Engineer: The target is an IrrE N-terminal-like domain-containing protein from Methylobacterium, possibly just one domain: MPESIIVRSTNDFTIFLPSVTSVVRDRFTIAHELGHLFLHYAMIVRNFPGAMMIATRWVKEDNDDLKRAEWEANWFAAAFLMPAAKFKKCLEENDGHVNVVAVQFGVSPKAAEVRAQSLGLFVYA

The starting design is a 71-residue minibinder: MSFPSSADLAVIQSFFKALVSSRRDSEDRSKVLEEVRAYFADEDLSPRAREIIERLLEAFEEALERMRRRR

How does it sit?

Analyst: Binder helices 1 and 3 cover a largely hydrophobic, helical patch including the target's Leu37, Phe38, Leu39, Phe76 and Phe80. All structures and binding changes here are a model's predictions, not measurements. Each variant builds on the template, the best design so far.

Engineer: Is S22I/R23E/R66Y an upgrade or a downgrade?

Analyst: A predicted sideways move. Position 22 loses its backbone hydrogen bond to the target's Arg46, but binder Ser26 gains one. Tyr66 keeps the target's Trp75 and trades Trp71 for Glu72.

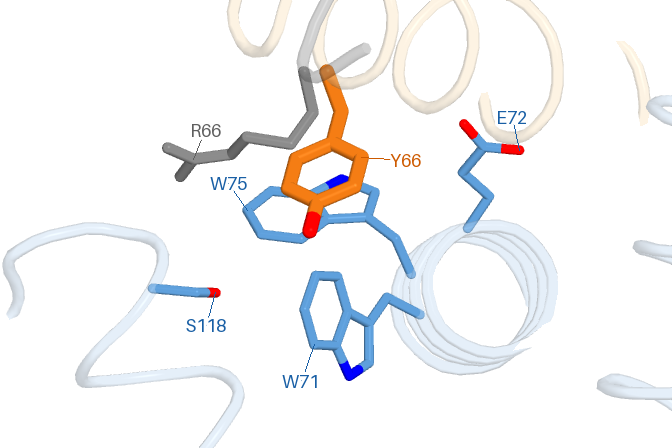
R66Y near Trp71, Glu72 and Trp75, with the old side chain gray, the new orange and target residues blue. The close-ups each come from a single predicted structure, whose polar contacts are dashed; only those that persist from model to model count as bonds in the text.

Engineer: Does S22L/R71Q improve binding?

Analyst: No, predicted binding holds steady. Leu22 also gives up the bond to the target's Arg46, and position 71 only grazes the target's Arg68 either way.

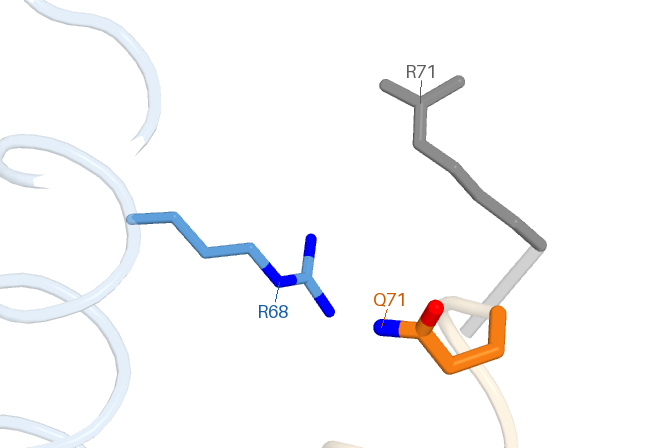
R71Q near target Arg68, with the old binder overlaid on the new pose.

Engineer: Tighter or looser after R29H/E51A?

Analyst: Neither, in the model. His29 lets go of the target's Met43, and position 51 had little contact to lose. A new salt bridge from binder Glu27 to the target's Arg46 may compensate.

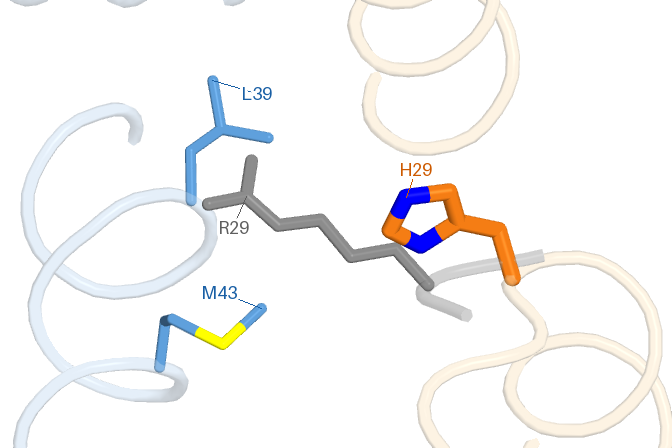
R29H with target Leu39 and Met43.

Engineer: Is E27P/F60L a step up or down?

Analyst: A large predicted step up, and it becomes the template. In helix 3, Leu60 keeps the target's Phe38 and Leu39 and adds Phe76, while binder Leu64 now reaches Leu39. The smaller side chain may let the helix settle closer. Pro27 makes no lasting contact but could stiffen its loop, so neither gets sole credit.

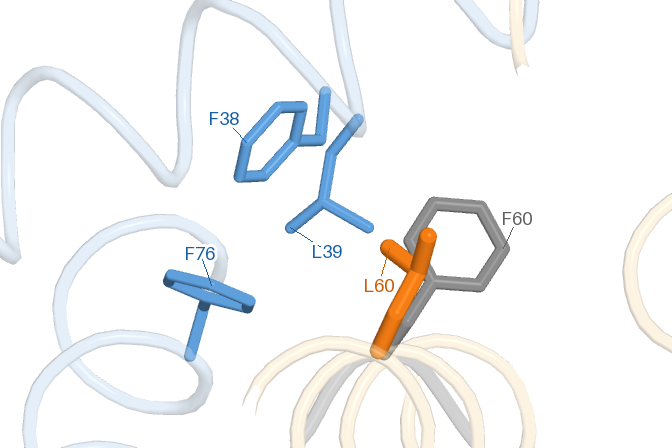
F60L with target Phe38, Leu39 and Phe76.

Engineer: Does Q13R/F16A bind better?

Analyst: No, about the same by prediction. Ala16 gives up the ring's broad packing, including the target's Leu37, Phe38 and Tyr41. Arg13 moves its hydrogen bond from the target's Asn11 backbone to Phe13, and binder Val20 picks up Tyr41. The ring appears replaceable.

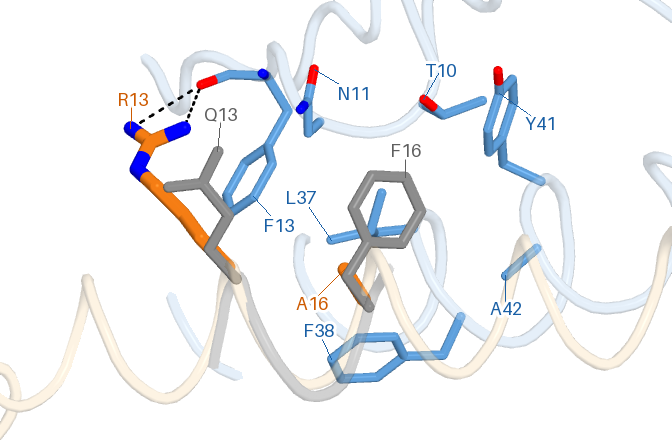
Q13R/F16A with target Asn11, Phe13, Leu37, Phe38 and Tyr41.

Engineer: Tighter or looser with I52R/E58R?

Analyst: Far looser, the model predicts, with no reliable placement. The original helix 3 residues only brush the target's Phe80 and Pro83, so contacts don't explain it. A charge replacing Ile52 might disturb the binder's own packing.

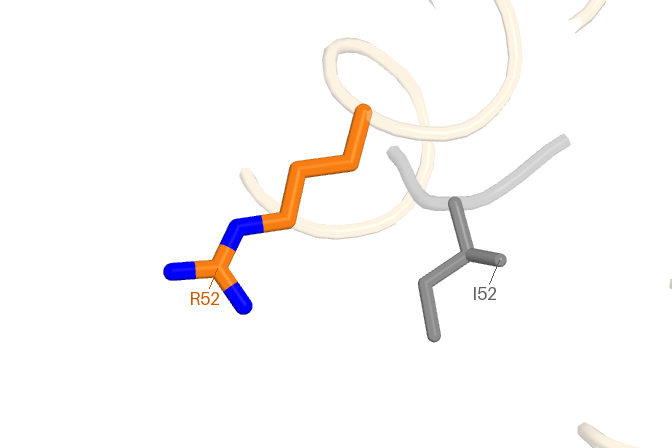
I52R, with the variant overlaid on the earlier pose.

Engineer: Upgrade or downgrade for F16I/R23D/R55F?

Analyst: A predicted downgrade. Ile16 keeps most of the ring's contacts, but Asp23 loses the target's Met43 and Arg46. Phe55 packs on the target's Phe80, Pro83 and Lys86, yet lacks arginine's hydrogen bond to the Phe80 backbone. Any of them could contribute.

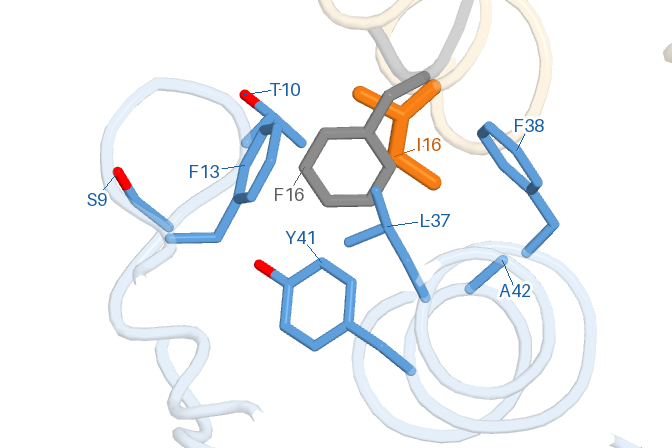
F16I with target Thr10, Phe13, Leu37, Phe38 and Tyr41.

Engineer: Does L19M/M67N help?

Analyst: No, computed binding barely moves. Met19 keeps the target's Phe38 but loses Ala42 and Met43. Asn67 trades packing on the target's Leu39 and Trp75 for hydrogen bonds to Arg68 and Glu72, suggesting this edge accepts polar groups.

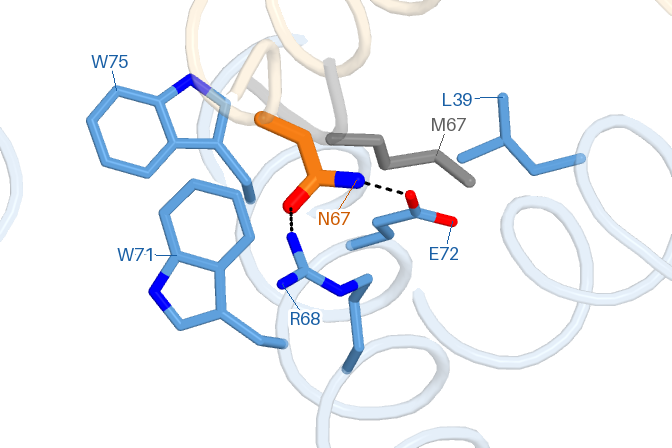
M67N with target Leu39, Arg68, Glu72 and Trp75.

Engineer: Tighter or looser after F3N/R29W/R55F?

Analyst: Much looser, as modelled. Asn3 loses the ring's packing on the target's Asp26 and Ile30, Trp29 leaves the target's Met43, and Phe55 again forfeits the hydrogen bond. Smaller residues at 29 would distinguish bulk from lost contact, and the earlier histidine variant loses Met43 harmlessly, so that loss alone seems insufficient.

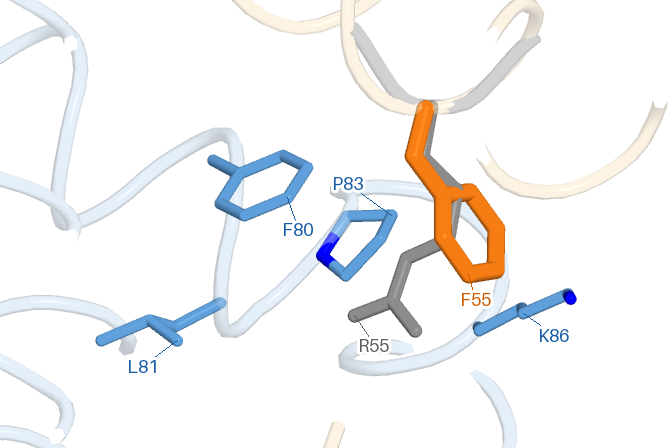
R55F with target Phe80, Pro83 and Lys86.

Engineer: Is L60P/M67Y an upgrade or a downgrade?

Analyst: A large predicted downgrade, without a dependable pose. Proline probably disrupts helix 3 just where Leu60 meets the target's Phe38, Leu39 and Phe76, though Tyr67 may add to the damage.

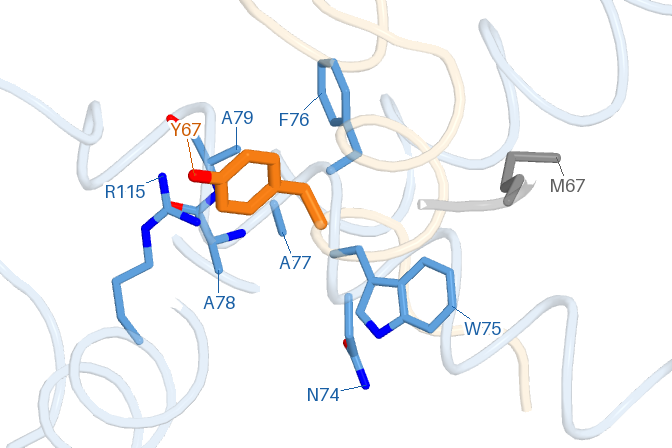
M67Y overlaid on the earlier pose, with target Trp75, Phe76 and Ala79.

Engineer: Does R29D/R55A improve binding?

Analyst: No, it is predicted to stay level. Asp29 and Ala55 still touch the target's Met43 and Phe80, respectively, and binder Glu51 gains a salt bridge to the target's Lys86. Arg55's hydrogen bond therefore looks dispensable, and is unlikely to explain the Phe55 results alone.

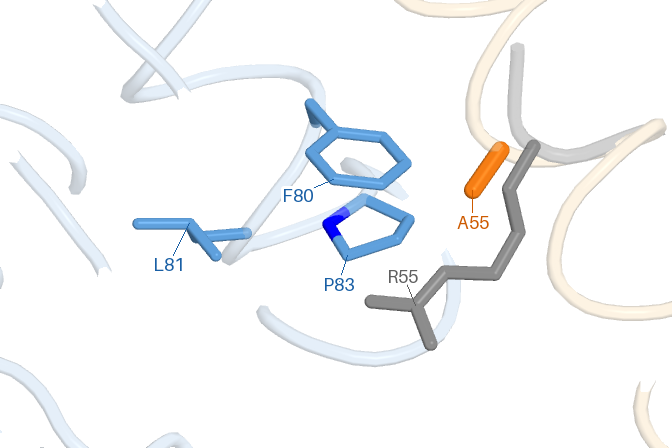
R55A with target Phe80, Leu81 and Pro83.

Engineer: Tighter or looser with F15Y/L56A?

Analyst: Far looser by prediction, and the placement becomes uncertain. Both original residues pack on the target's Phe38, with Leu56 also on Phe80. Adding a hydroxyl while removing hydrophobic bulk plausibly spoils that cluster.

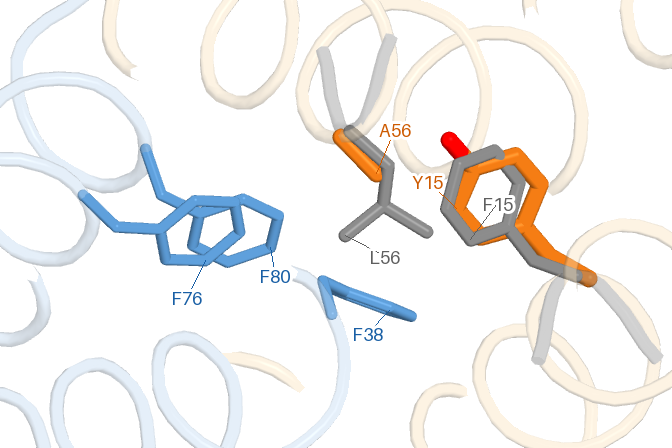
F15Y/L56A with target Phe38, Phe76 and Phe80.

Engineer: Is Q13A/A63P a step up or down?

Analyst: A large step down in the model. Ala13 cannot hydrogen-bond through its side chain to the target's Asn11, and Pro63 loses the target's Leu39 and Phe76. Another proline within helix 3 is the likelier cause.

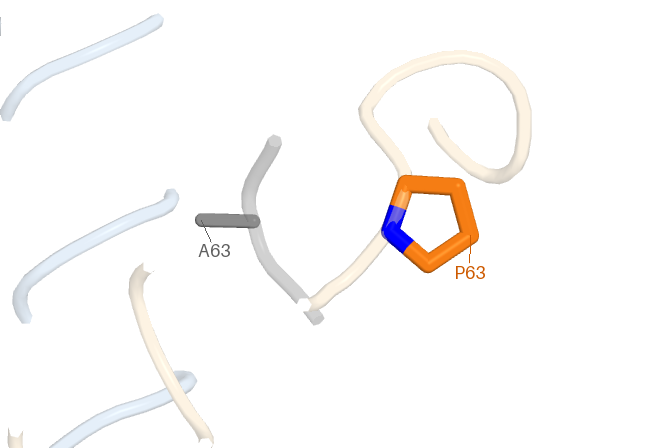
A63P, with the old binder overlaid on the new pose.

Engineer: Does M1G/K17L/E62Q bind better?

Analyst: No, predicted binding is worse. Gly1 loses the target's Arg27 and Phe80, and Leu17 swaps a hydrogen bond to the target's Asn11 for packing on Thr10. Neutral Gln62 reduces the salt bridge with the target's Arg115 to a hydrogen bond. Their shares can't be separated.

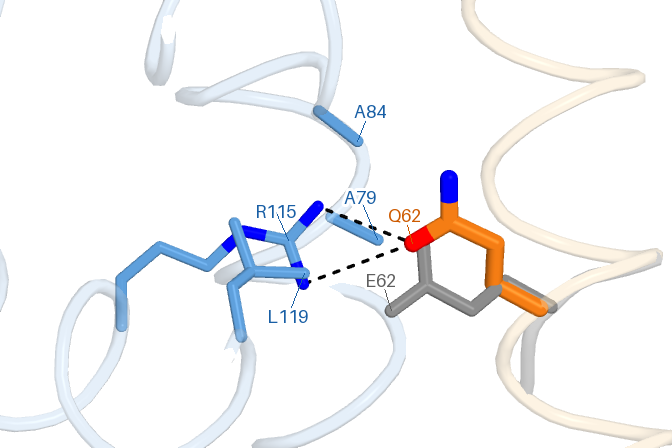
E62Q with target Ala79 and Arg115.

Engineer: Tighter or looser after F16N/R23F/I52L?

Analyst: Predicted tighter, so this becomes the template. Asn16 replaces broad packing with a hydrogen bond to the target's Thr10 backbone, keeping Leu37. Phe23 covers the target's Ala42 and Met43 and removes a positive charge beside Arg46. Leu52 packs on the target's Phe80, which isoleucine only skims. All three could help.

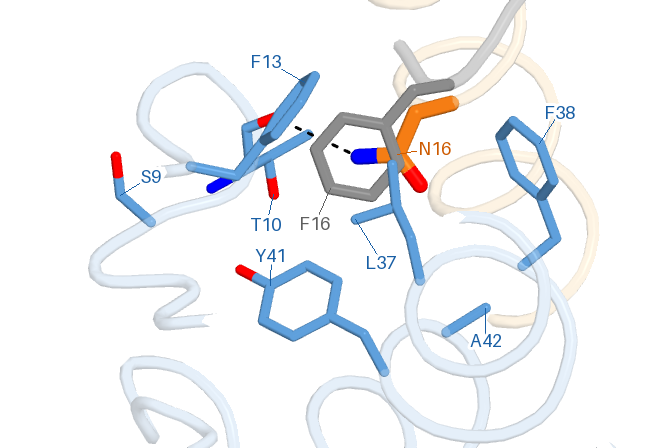
F16N with target Thr10, Phe13, Leu37, Phe38 and Tyr41.

Engineer: Upgrade or downgrade for I12E/F23V/R55A?

Analyst: A large predicted downgrade, with a changed pose. Glu12 abandons the target's Phe13, Leu34 and Phe38 for a salt bridge with Arg27, and Val23 shifts to the target's Leu37 and Phe38. Ala55 still touches Phe80 and is tolerated earlier, so I suspect the other two, especially the charge at a hydrophobic site.

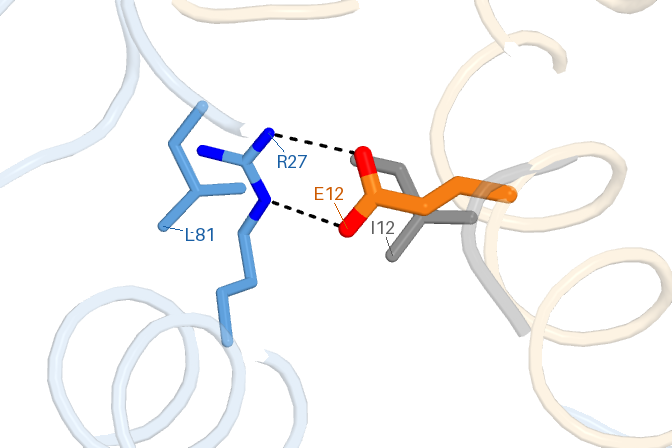
I12E with target Arg27 and Leu81, the old binder overlaid on the new pose.

Engineer: Does K17R/R66M improve binding?

Analyst: No, the prediction is about unchanged. Arg17 gains a hydrogen bond to the target's Asn11, and Met66 rests on the target's Trp75 as arginine does. The template stays.

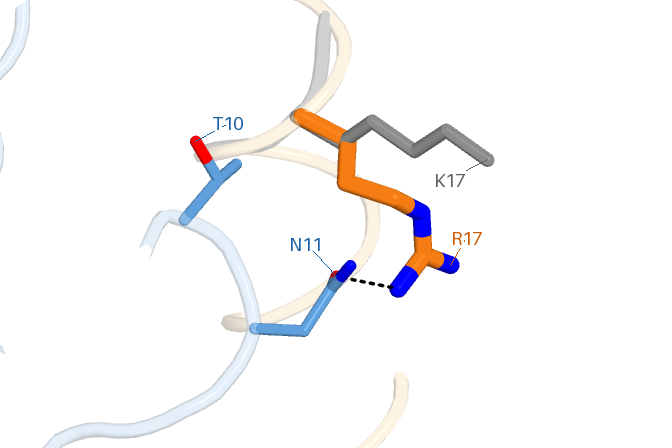
K17R with target Thr10 and Asn11.

Engineer: Which design is best overall?

Analyst: The one carrying F16N/R23F/E27P/I52L/F60L, predicted to bind far better than the start, with a confidently modelled interface: MSFPSSADLAVIQSFNKALVSSFRDSPDRSKVLEEVRAYFADEDLSPRARELIERLLEALEEALERMRRRR

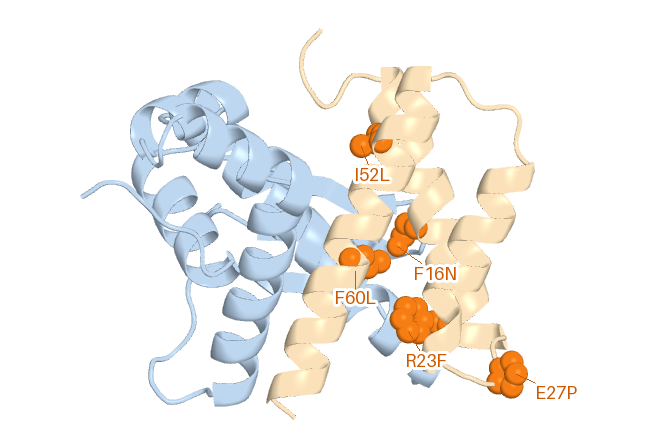
The final complex, with the target pale blue, the binder pale orange and substituted side chains as orange spheres.

Engineer: What does this target want from a binder?

Analyst: The predictions favor hydrophobic side chains at binder positions 12, 15, 19, 52, 56 and 60, covering the target's Phe38, Phe76 and Phe80, with alanines at 59 and 63 along an unbroken helix 3. Around that core, they favor Phe23 over the target's Ala42 and Met43, Asn16 at its Thr10 backbone, and Glu62 paired with its Arg115. Binder positions 22, 29, 66 and 71 appear more forgiving.

They disfavor proline within helix 3, charges at 12 or 52, an aromatic at 55, and trimming hydrophobic residues such as Phe3 or Leu56. Because substitutions come in groups, each single-position preference remains an inference.